A methionine on a helix, with a proline, a tryptophan and a tyrosine close by, marks the site where this nanobody meets its target, a bacterial protein of the DUF2480 family. Every structure and every effect on binding described here is a computational prediction, with nothing measured.

Target sequence: MNFTIIDINDMLDKGIFKEDAFIAQAEQIDWALYKDKKILIRGCLSSIIPPWAYMILTGKLAAIAQSIRFGNEHDHIIILRKKNS

Starting nanobody: QVQLVESGGGLVQAGGSLRLSCTASGRTSSIKNMAWFRQAPGKEREFLATVGWDSDYTYYMDSVKGRFTISRDKGKNTVYLQMDSLKPEDTAVYYCTALLSGRIAPDYWGQGTQVTVSS

Predicted complex (target, then binder):
């Protein structure tokens, strides 16, 4: 099973979660490329991610992704799945 | 656990306004963030806006930015969506959702309130 990865570590500023850096990254992503993809959001071990950031990621993908999971390739939970796929 | 109840939907002419409310009950002290989504017939749920509970952080999707305003009243455990300049394309069931402390996804959803915008 192949996932398209969104790694929260790539959205940090030098390993630190910063509001403006996260929003800038989220606005620069071409979300259309994730249409109908099985998405794995890989978490961050080195920084605390605020709840609104998870809400934004889920929201950006909700209408377009085939499915959204959080975790890693071997141990993940499903967040959202299209019902008609 | 938390229960969410939406209200304020109805029929409105294009260009009109509506204000939606969503009141939370139960273990509301765990709420960290609330949001509005909508779902039109035959379409997937669409994220619209979110607001932080302990902070005033707000975020809007481009489709509603400038027309919709999210706000909250912590004392009433209520989130609002003020919808202005409504278009027929805004016709949908509107859902509120809550993200609780220690969660990474919105697990609690209201039953929705219908908004119908006629031309």
């Amino acid at each position: 099973m192949n996932f398209t990865i969104i790694d929260i570590n790539d959205m940090l500023d030098k390993g630190i979660f910063k509001e403006d850096a996260f929003i800038a990254q989220a606005e620069q992503i071409d979300w259309a490329l994730y249409k109908d993809k099985k998405i794995l959001i890989r978490g961050c071990l080195s920084s605390i991610i605020p709840p609104w950031a998870y809400m934004i990621l889920t929201g950006k993908l909700a209408a377009i992704a085939q499915s959204i999971r959080f975790g890693n390739e071997h141990d993940h939970i499903i967040i959202l799945r299209k019902k008609n796929s | 656990q938390v229960q969410l109840v939406e209200s304020g939907g109805g029929l409105v002419q294009a260009g009109g306004s509506l204000r939606l409310s969503c009141t939370a009950s139960g273990r509301t002290s765990s709420i960290k963030n609330m949001a509005w989504f909508r779902q039109a017939p035959g379409k997937e749920r669409e994220f619209l806006a979110t607001v932080g509970w302990d902070s005033d952080y707000t975020y809007y999707m481009d489709s509603v930015k400038g027309r919709f305003t999210i706000s909250r009243d912590k004392g009433k455990n209520t989130v609002y969506l003020q919808m202005d300049s409504l278009k027929p394309e805004d016709t949908a069931v509107y859902y509120c959702t809550a993200l609780l402390s220690g969660r990474i996804a919105p697990d609690y959803w209201g039953q929705g309130t219908q908004v119908t915008v006629s031309s």

Residues are numbered sequentially along each chain, without an antibody numbering scheme. That methionine is the target's M55, which the binder's N33, A35, T50, L99 and P106 surround at the start. Each trial mutates the parent sequence, meaning the best design so far.

What happens with L99Y and I104L in trial 1? Both are in the binder's CDR3, where L99 rests on the target's P51 and M55, and I104 on its Y54, F70 and I77.

Result: Predicted affinity decreases sharply, and no reliable pose emerges. Tyrosine may crowd the helix, or leucine may branch in the wrong place for the aromatic patch. The parent stays.

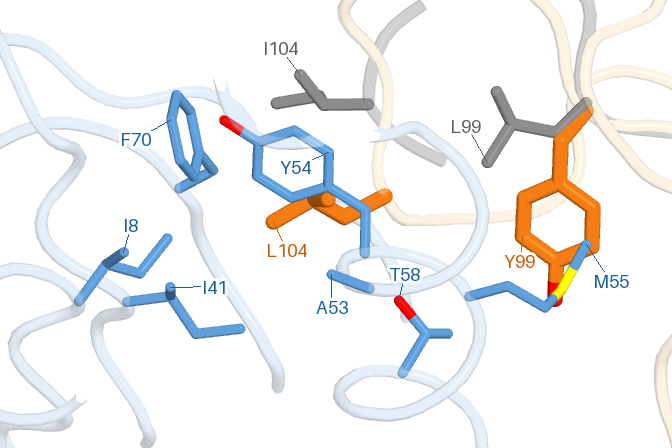
L99Y and I104L laid onto the parent's pose near target Y54, M55 and F70, with old side chains gray, new ones orange and target residues blue. In every panel, a dashed line is a polar contact in that particular model; the text counts only contacts that most of the models share.

How do S55G and L99T fare in trial 2? The binder's S55, in CDR2, has no steady contact, while L99 touches the target's P51 and M55.

Result: The pair is predicted to destabilize the complex greatly, leaving no dependable pose. Glycine could loosen CDR2, and threonine offers less nonpolar surface, but neither effect is isolated. Both are dropped.

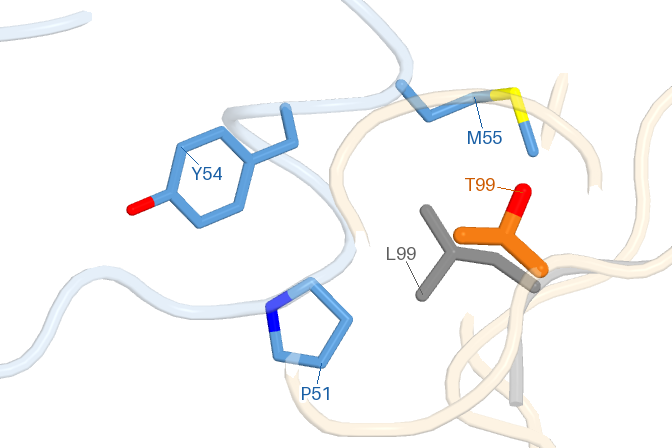
L99T laid onto the parent's pose beside target P51, Y54 and M55.

What do Y59K and I104V do in trial 3? The binder's Y59, in CDR2, packs against the target's I23, E27, I56 and K60 and hydrogen-bonds to E27 and K60. I104 meets target Y54, F70 and I77.

Result: There is a large decrease in predicted affinity, with no trustworthy pose. Lysine might pair with the target's E27, but it lacks the ring and brings positive charge near K60. Valine shortens a hydrophobic contact too. The parent stays.

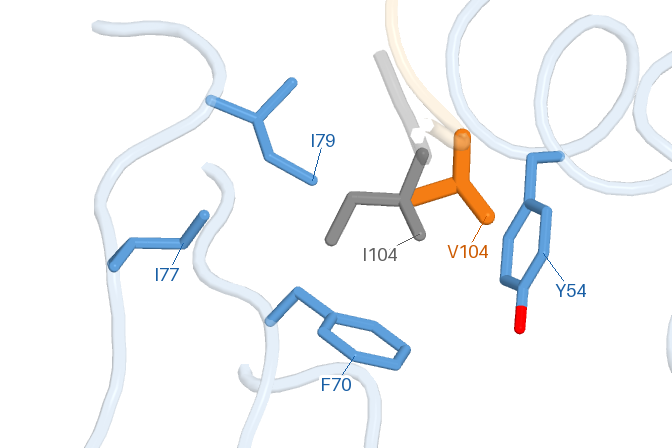
I104V laid onto the parent's pose near target Y54, F70, I77 and I79.

What follows from Y57M and Y59W in trial 4? In the binder's CDR2, Y57 lies against the target's E19, I23 and W52, and Y59 hydrogen-bonds to its E27 and K60.

Result: Predicted affinity decreases steeply, and the pose is uncertain. Both replacements are hydrophobic, so tyrosine's particular shape or hydroxyl may matter at one or both positions. Neither is kept.

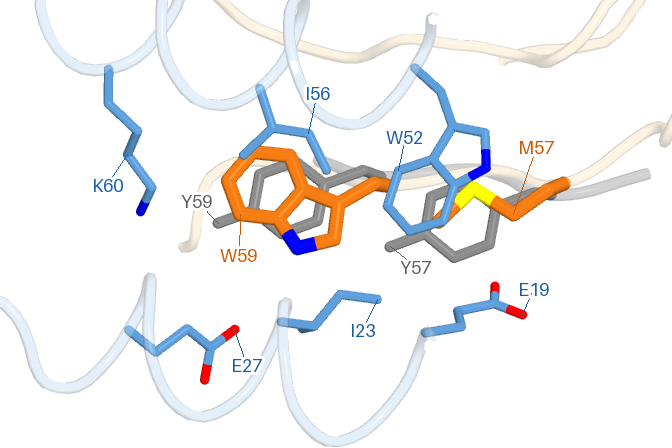
Y57M and Y59W among target E19, I23, E27, W52, I56 and K60.

How does the binder respond to R103P and P106A in trial 5? Within CDR3, R103 has no steady contact and P106 touches the target's M55.

Result: Predicted affinity increases, and this becomes the parent sequence. P103 packs on the target's I77 and A106 on its I78. The binder's N33 gains target P51 and F37 gains A62, while Y59, L99 and A105 lose their packing on E27, M55 and I79, respectively. Relocating the proline may reshape CDR3 to suit the hydrophobic strand, though neither mutation can be credited alone.

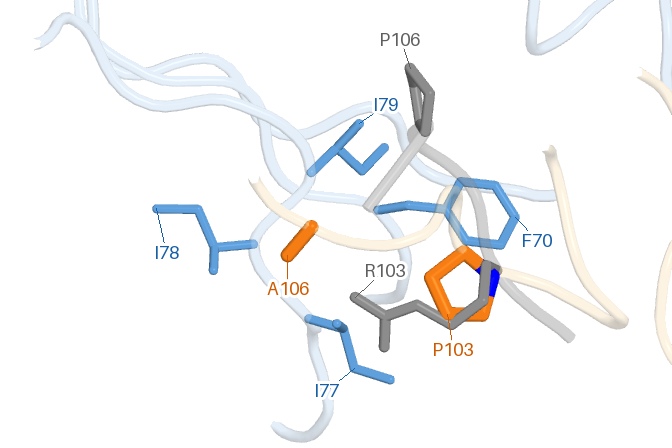
R103P and P106A near target F70, I77, I78 and I79, with the old binder laid onto the new pose.

What comes of N33D, P103R and D107N in trial 6? The binder's N33, in CDR1, touches the target's P51, W52 and M55. P103 touches target I77, and D107 has no steady partner.

Result: These mutations are predicted to destabilize the complex severely, and no pose is convincing. Aspartate puts a charge against nonpolar residues, and arginine undoes part of the preceding change, so either could contribute. The parent stays.

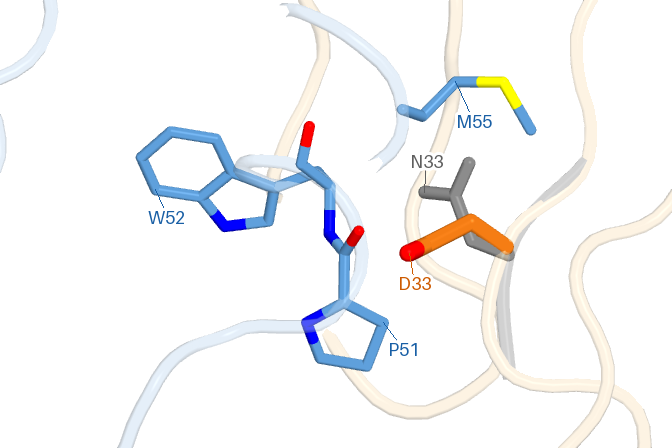
N33D laid onto the parent's pose beside target P51, W52 and M55.

What is the effect of Y57K and G102I in trial 7? The binder's Y57 now rests on the target's E19 and W52, while G102 in CDR3 makes no lasting contact.

Result: A large decrease in affinity is predicted, without a reliable pose. Any attraction between lysine and the target's E19 may not repay the loss of a ring against W52. Isoleucine could also disturb CDR3. Both are discarded.

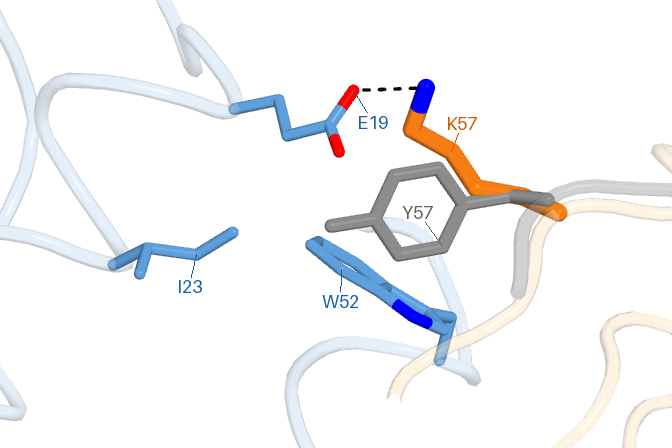
Y57K near target E19, I23 and W52.

How do A35I and Y57K perform in trial 8? The binder's A35, in CDR1, sits against the target's M55, and Y57 against its E19 and W52.

Result: Predicted affinity again decreases greatly, with no settled pose. The shared Y57K is a suspect, although isoleucine may also overfill the space that alanine leaves for the methionine. The parent stays.

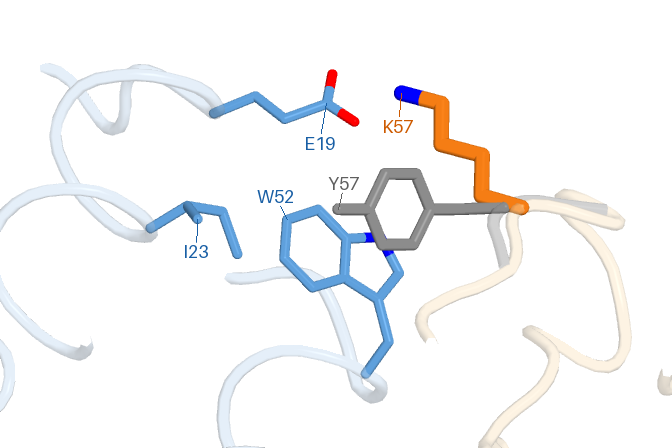
Y57K laid onto the parent's pose by target E19, I23 and W52.

What do L99T, G102P and P103A bring in trial 9? In the binder's CDR3, L99 touches the target's P51, G102 has no steady contact, and P103 touches target I77.

Result: The combination is predicted to stabilize the complex and becomes the parent sequence. T99 only grazes the target's P51 and M55, and neither P102 nor A103 holds a contact. The binder's framework residues F37 and F47 now pack on M55, although its D62 comes close to the like-charged target E27. A reshaped loop may let the framework settle onto the methionine. L99T also appeared in trial 2, so its effect seems to depend on the surrounding sequence.

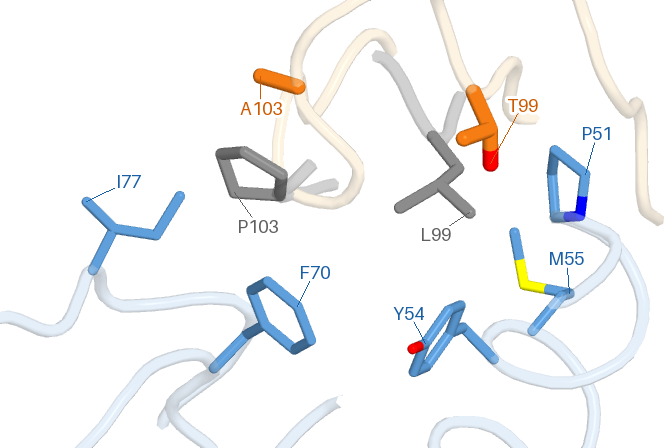
L99T and P103A with target P51, Y54, M55, F70 and I77.

What happens with Y57K and A105I in trial 10? The binder's Y57 contacts the target's E19, I23 and W52, and A105 in CDR3 brushes its I79.

Result: Predicted affinity decreases sharply, and no credible pose is found. Y57K has now fared poorly with three different partners, which suggests that the ring matters. Isoleucine may add crowding of its own. Neither is carried forward.

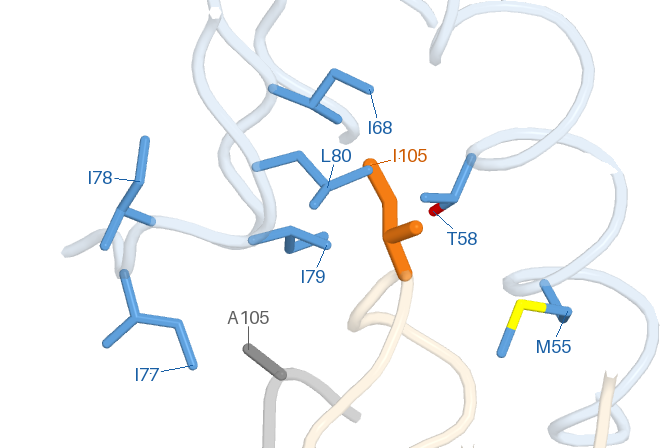
A105I laid onto the parent's pose near target M55, T58, I79 and L80.

Where do N33R and D107L lead in trial 11? The binder's N33 packs against the target's P51 and W52, while D107 lacks a steady contact.

Result: The mutations are predicted to destabilize the complex greatly, leaving its pose in doubt. Arginine may be too long and too charged for this nonpolar spot, and losing the aspartate could alter CDR3. The parent stays.

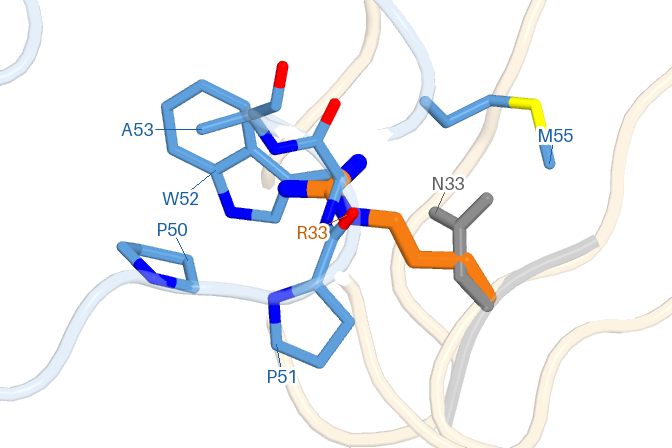
N33R laid onto the parent's pose beside target P51, W52 and M55.

How do K32H, Y57R and D107Y fare in trial 12? The binder's K32, in CDR1, leans on the target's P51, and Y57 on its E19, I23 and W52. D107 has no steady partner.

Result: Predicted affinity decreases by a wide margin, with no dependable pose. Arginine, like lysine, may be a poor substitute for tyrosine beside the target's W52, but the other mutations cloud that reading. All are dropped.

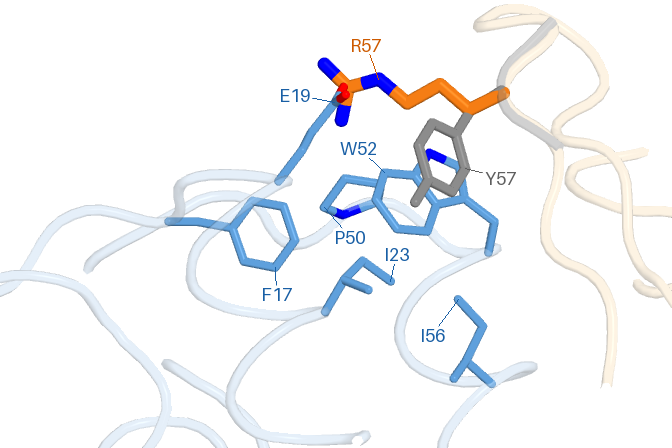
Y57R laid onto the parent's pose near target E19, I23 and W52.

What do I104W and A105I do in trial 13? The binder's I104 packs on the target's F70, and A105 lightly touches its I79.

Result: A large destabilization is predicted, and the binder cannot be placed reliably. Enlarging adjacent residues probably asks for more room than there is between CDR3 and the target. The parent stays.

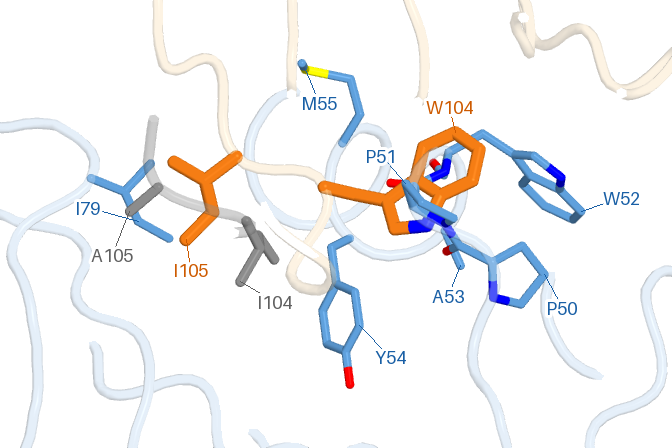
I104W and A105I laid onto the parent's pose near target Y54, M55 and I79.

What follows from K32V and N33L in trial 14? The binder's K32 and N33 both touch the target's P51, and N33 also meets its W52.

Result: Predicted affinity decreases greatly. The pose shifts, neither new residue holds a contact, and the binder's Y59 loses its packing on target K60. Branched nonpolar side chains may distort CDR1 or fit poorly here despite their hydrophobicity. Neither is kept.

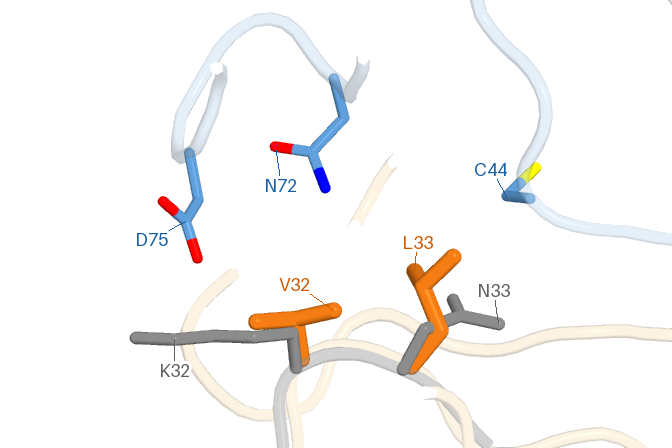
K32V and N33L with target C44, N72 and D75, the old binder laid onto the new pose.

What is the effect of N33D and T50I in trial 15? The binder's N33 rests on the target's P51 and W52, and T50 in CDR2 on its M55.

Result: Predicted affinity decreases, though less drastically than in the preceding trial. D33 only skims the target's P51, W52 and M55, while I50 packs on W52 and M55. The binder's Y57 gains target I56 and A106 gains M55, but A35 loses M55. The new packing may not offset a charge beside nonpolar residues, or isoleucine may nudge the methionine away. The parent stays.

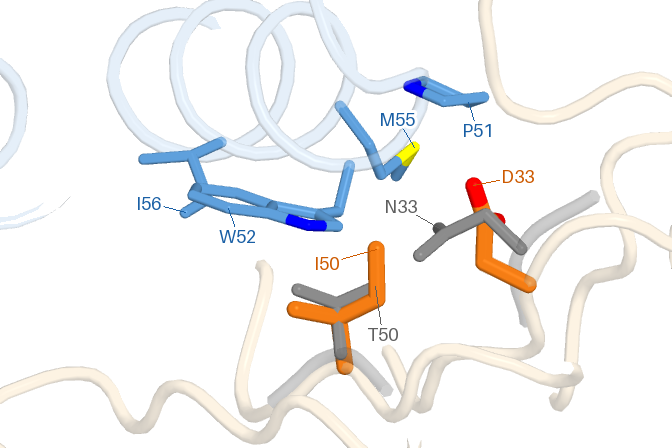
N33D and T50I with target P51, W52, M55 and I56.

What comes of S29F and S101R in trial 16? Neither the binder's S29 in CDR1 nor its S101 in CDR3 has a steady target contact.

Result: The pair is predicted to stabilize the complex and becomes the parent sequence. F29 makes no lasting contact, R101 grazes the target's I77, and the binder's P102 now packs on target P51. These small changes do not clearly explain the gain, which may come from loop shape.

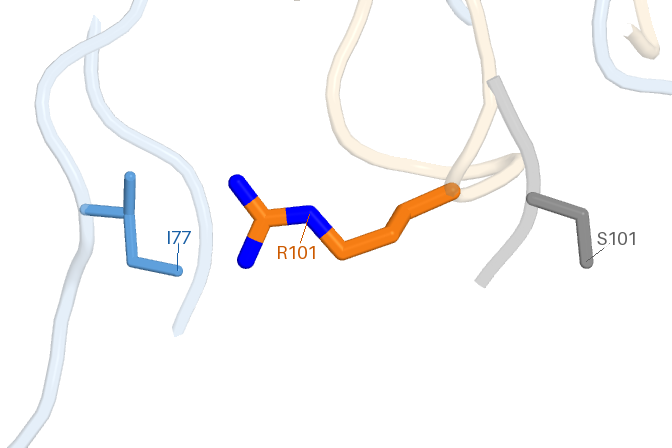
S101R beside target I77.

How do N33H, T50Y and Y57P perform in trial 17? The binder's N33 touches the target's P51 and W52, T50 its M55, and Y57 its E19 and W52.

Result: Predicted affinity decreases steeply, and no reliable pose remains. Rings at binder positions 33 and 50 could crowd the helix, while proline removes the aromatic contact and constrains CDR2. All are discarded.

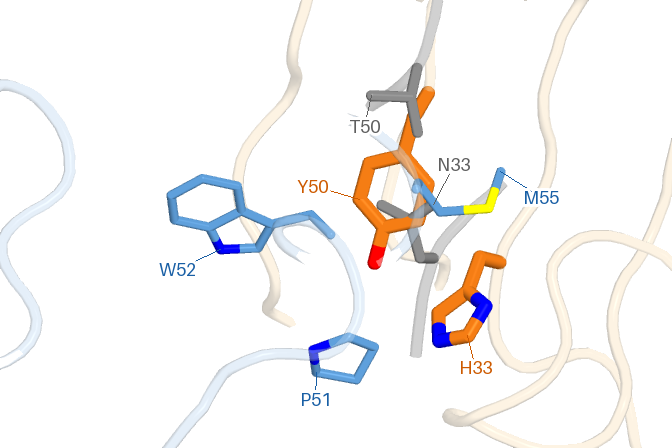
N33H and T50Y near target P51, W52 and M55.

What happens with T50L and A103S in trial 18? The binder's T50 packs on the target's M55, and A103 now lies against its Y54 and F70.

Result: The mutations are predicted to destabilize the complex greatly. L50 reaches the target's W52, M55 and I56, S103 keeps Y54 and F70, and the binder's I104 gains I79. However, the binder's N33 and P102 both lose target P51. As with isoleucine, extra bulk at position 50 may displace neighboring contacts, and serine's hydroxyl may suit the aromatic patch poorly. The parent stays.

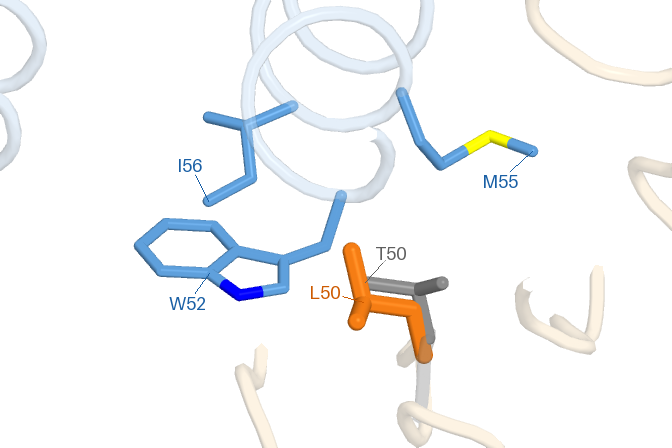
T50L among target W52, M55 and I56.

The best design overall comes from trial 16, with a confidently modelled interface and much higher predicted affinity than the start. It carries S29F, L99T, S101R, G102P, R103A and P106A.

Final nanobody: QVQLVESGGGLVQAGGSLRLSCTASGRTFSIKNMAWFRQAPGKEREFLATVGWDSDYTYYMDSVKGRFTISRDKGKNTVYLQMDSLKPEDTAVYYCTATLRPAIAADYWGQGTQVTVSS

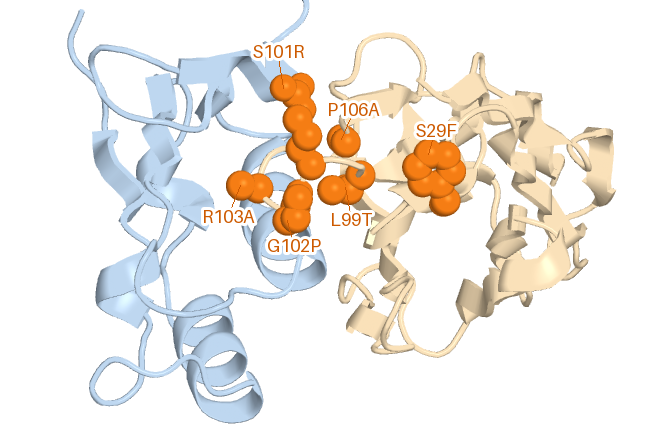
The final complex, with the target pale blue, the binder pale orange and side chains that differ from the start shown as orange spheres.

The predictions favor a binder that cups the target's M55 with small residues at A35, T50 and A105 and the framework rings F37 and F47. They favor a compact, neutral N33 against target P51 and W52, with K32 and P102 also on P51. The binder's tyrosines are worth keeping: Y57 packs on target E19 and W52, and Y59 packs on I23, I56 and K60 while hydrogen-bonding to E27 and K60.

In CDR3, the favored side chains are modest and nonpolar, with A103 on target Y54 and F70, and I104 on F70 and I77. The framework completes the edge, where E44 meets target A63 and K82, R45 hydrogen-bonds to the backbone of R81, M61 meets K60 and W109 meets L80.

The predictions disfavor charge or bulk at binder position 33, larger residues at 35, 50 and 105, and replacing Y57, Y59 or I104. Since every trial combines mutations, these preferences are inferences. The predicted gains all involve changing CDR3 while leaving those positions intact.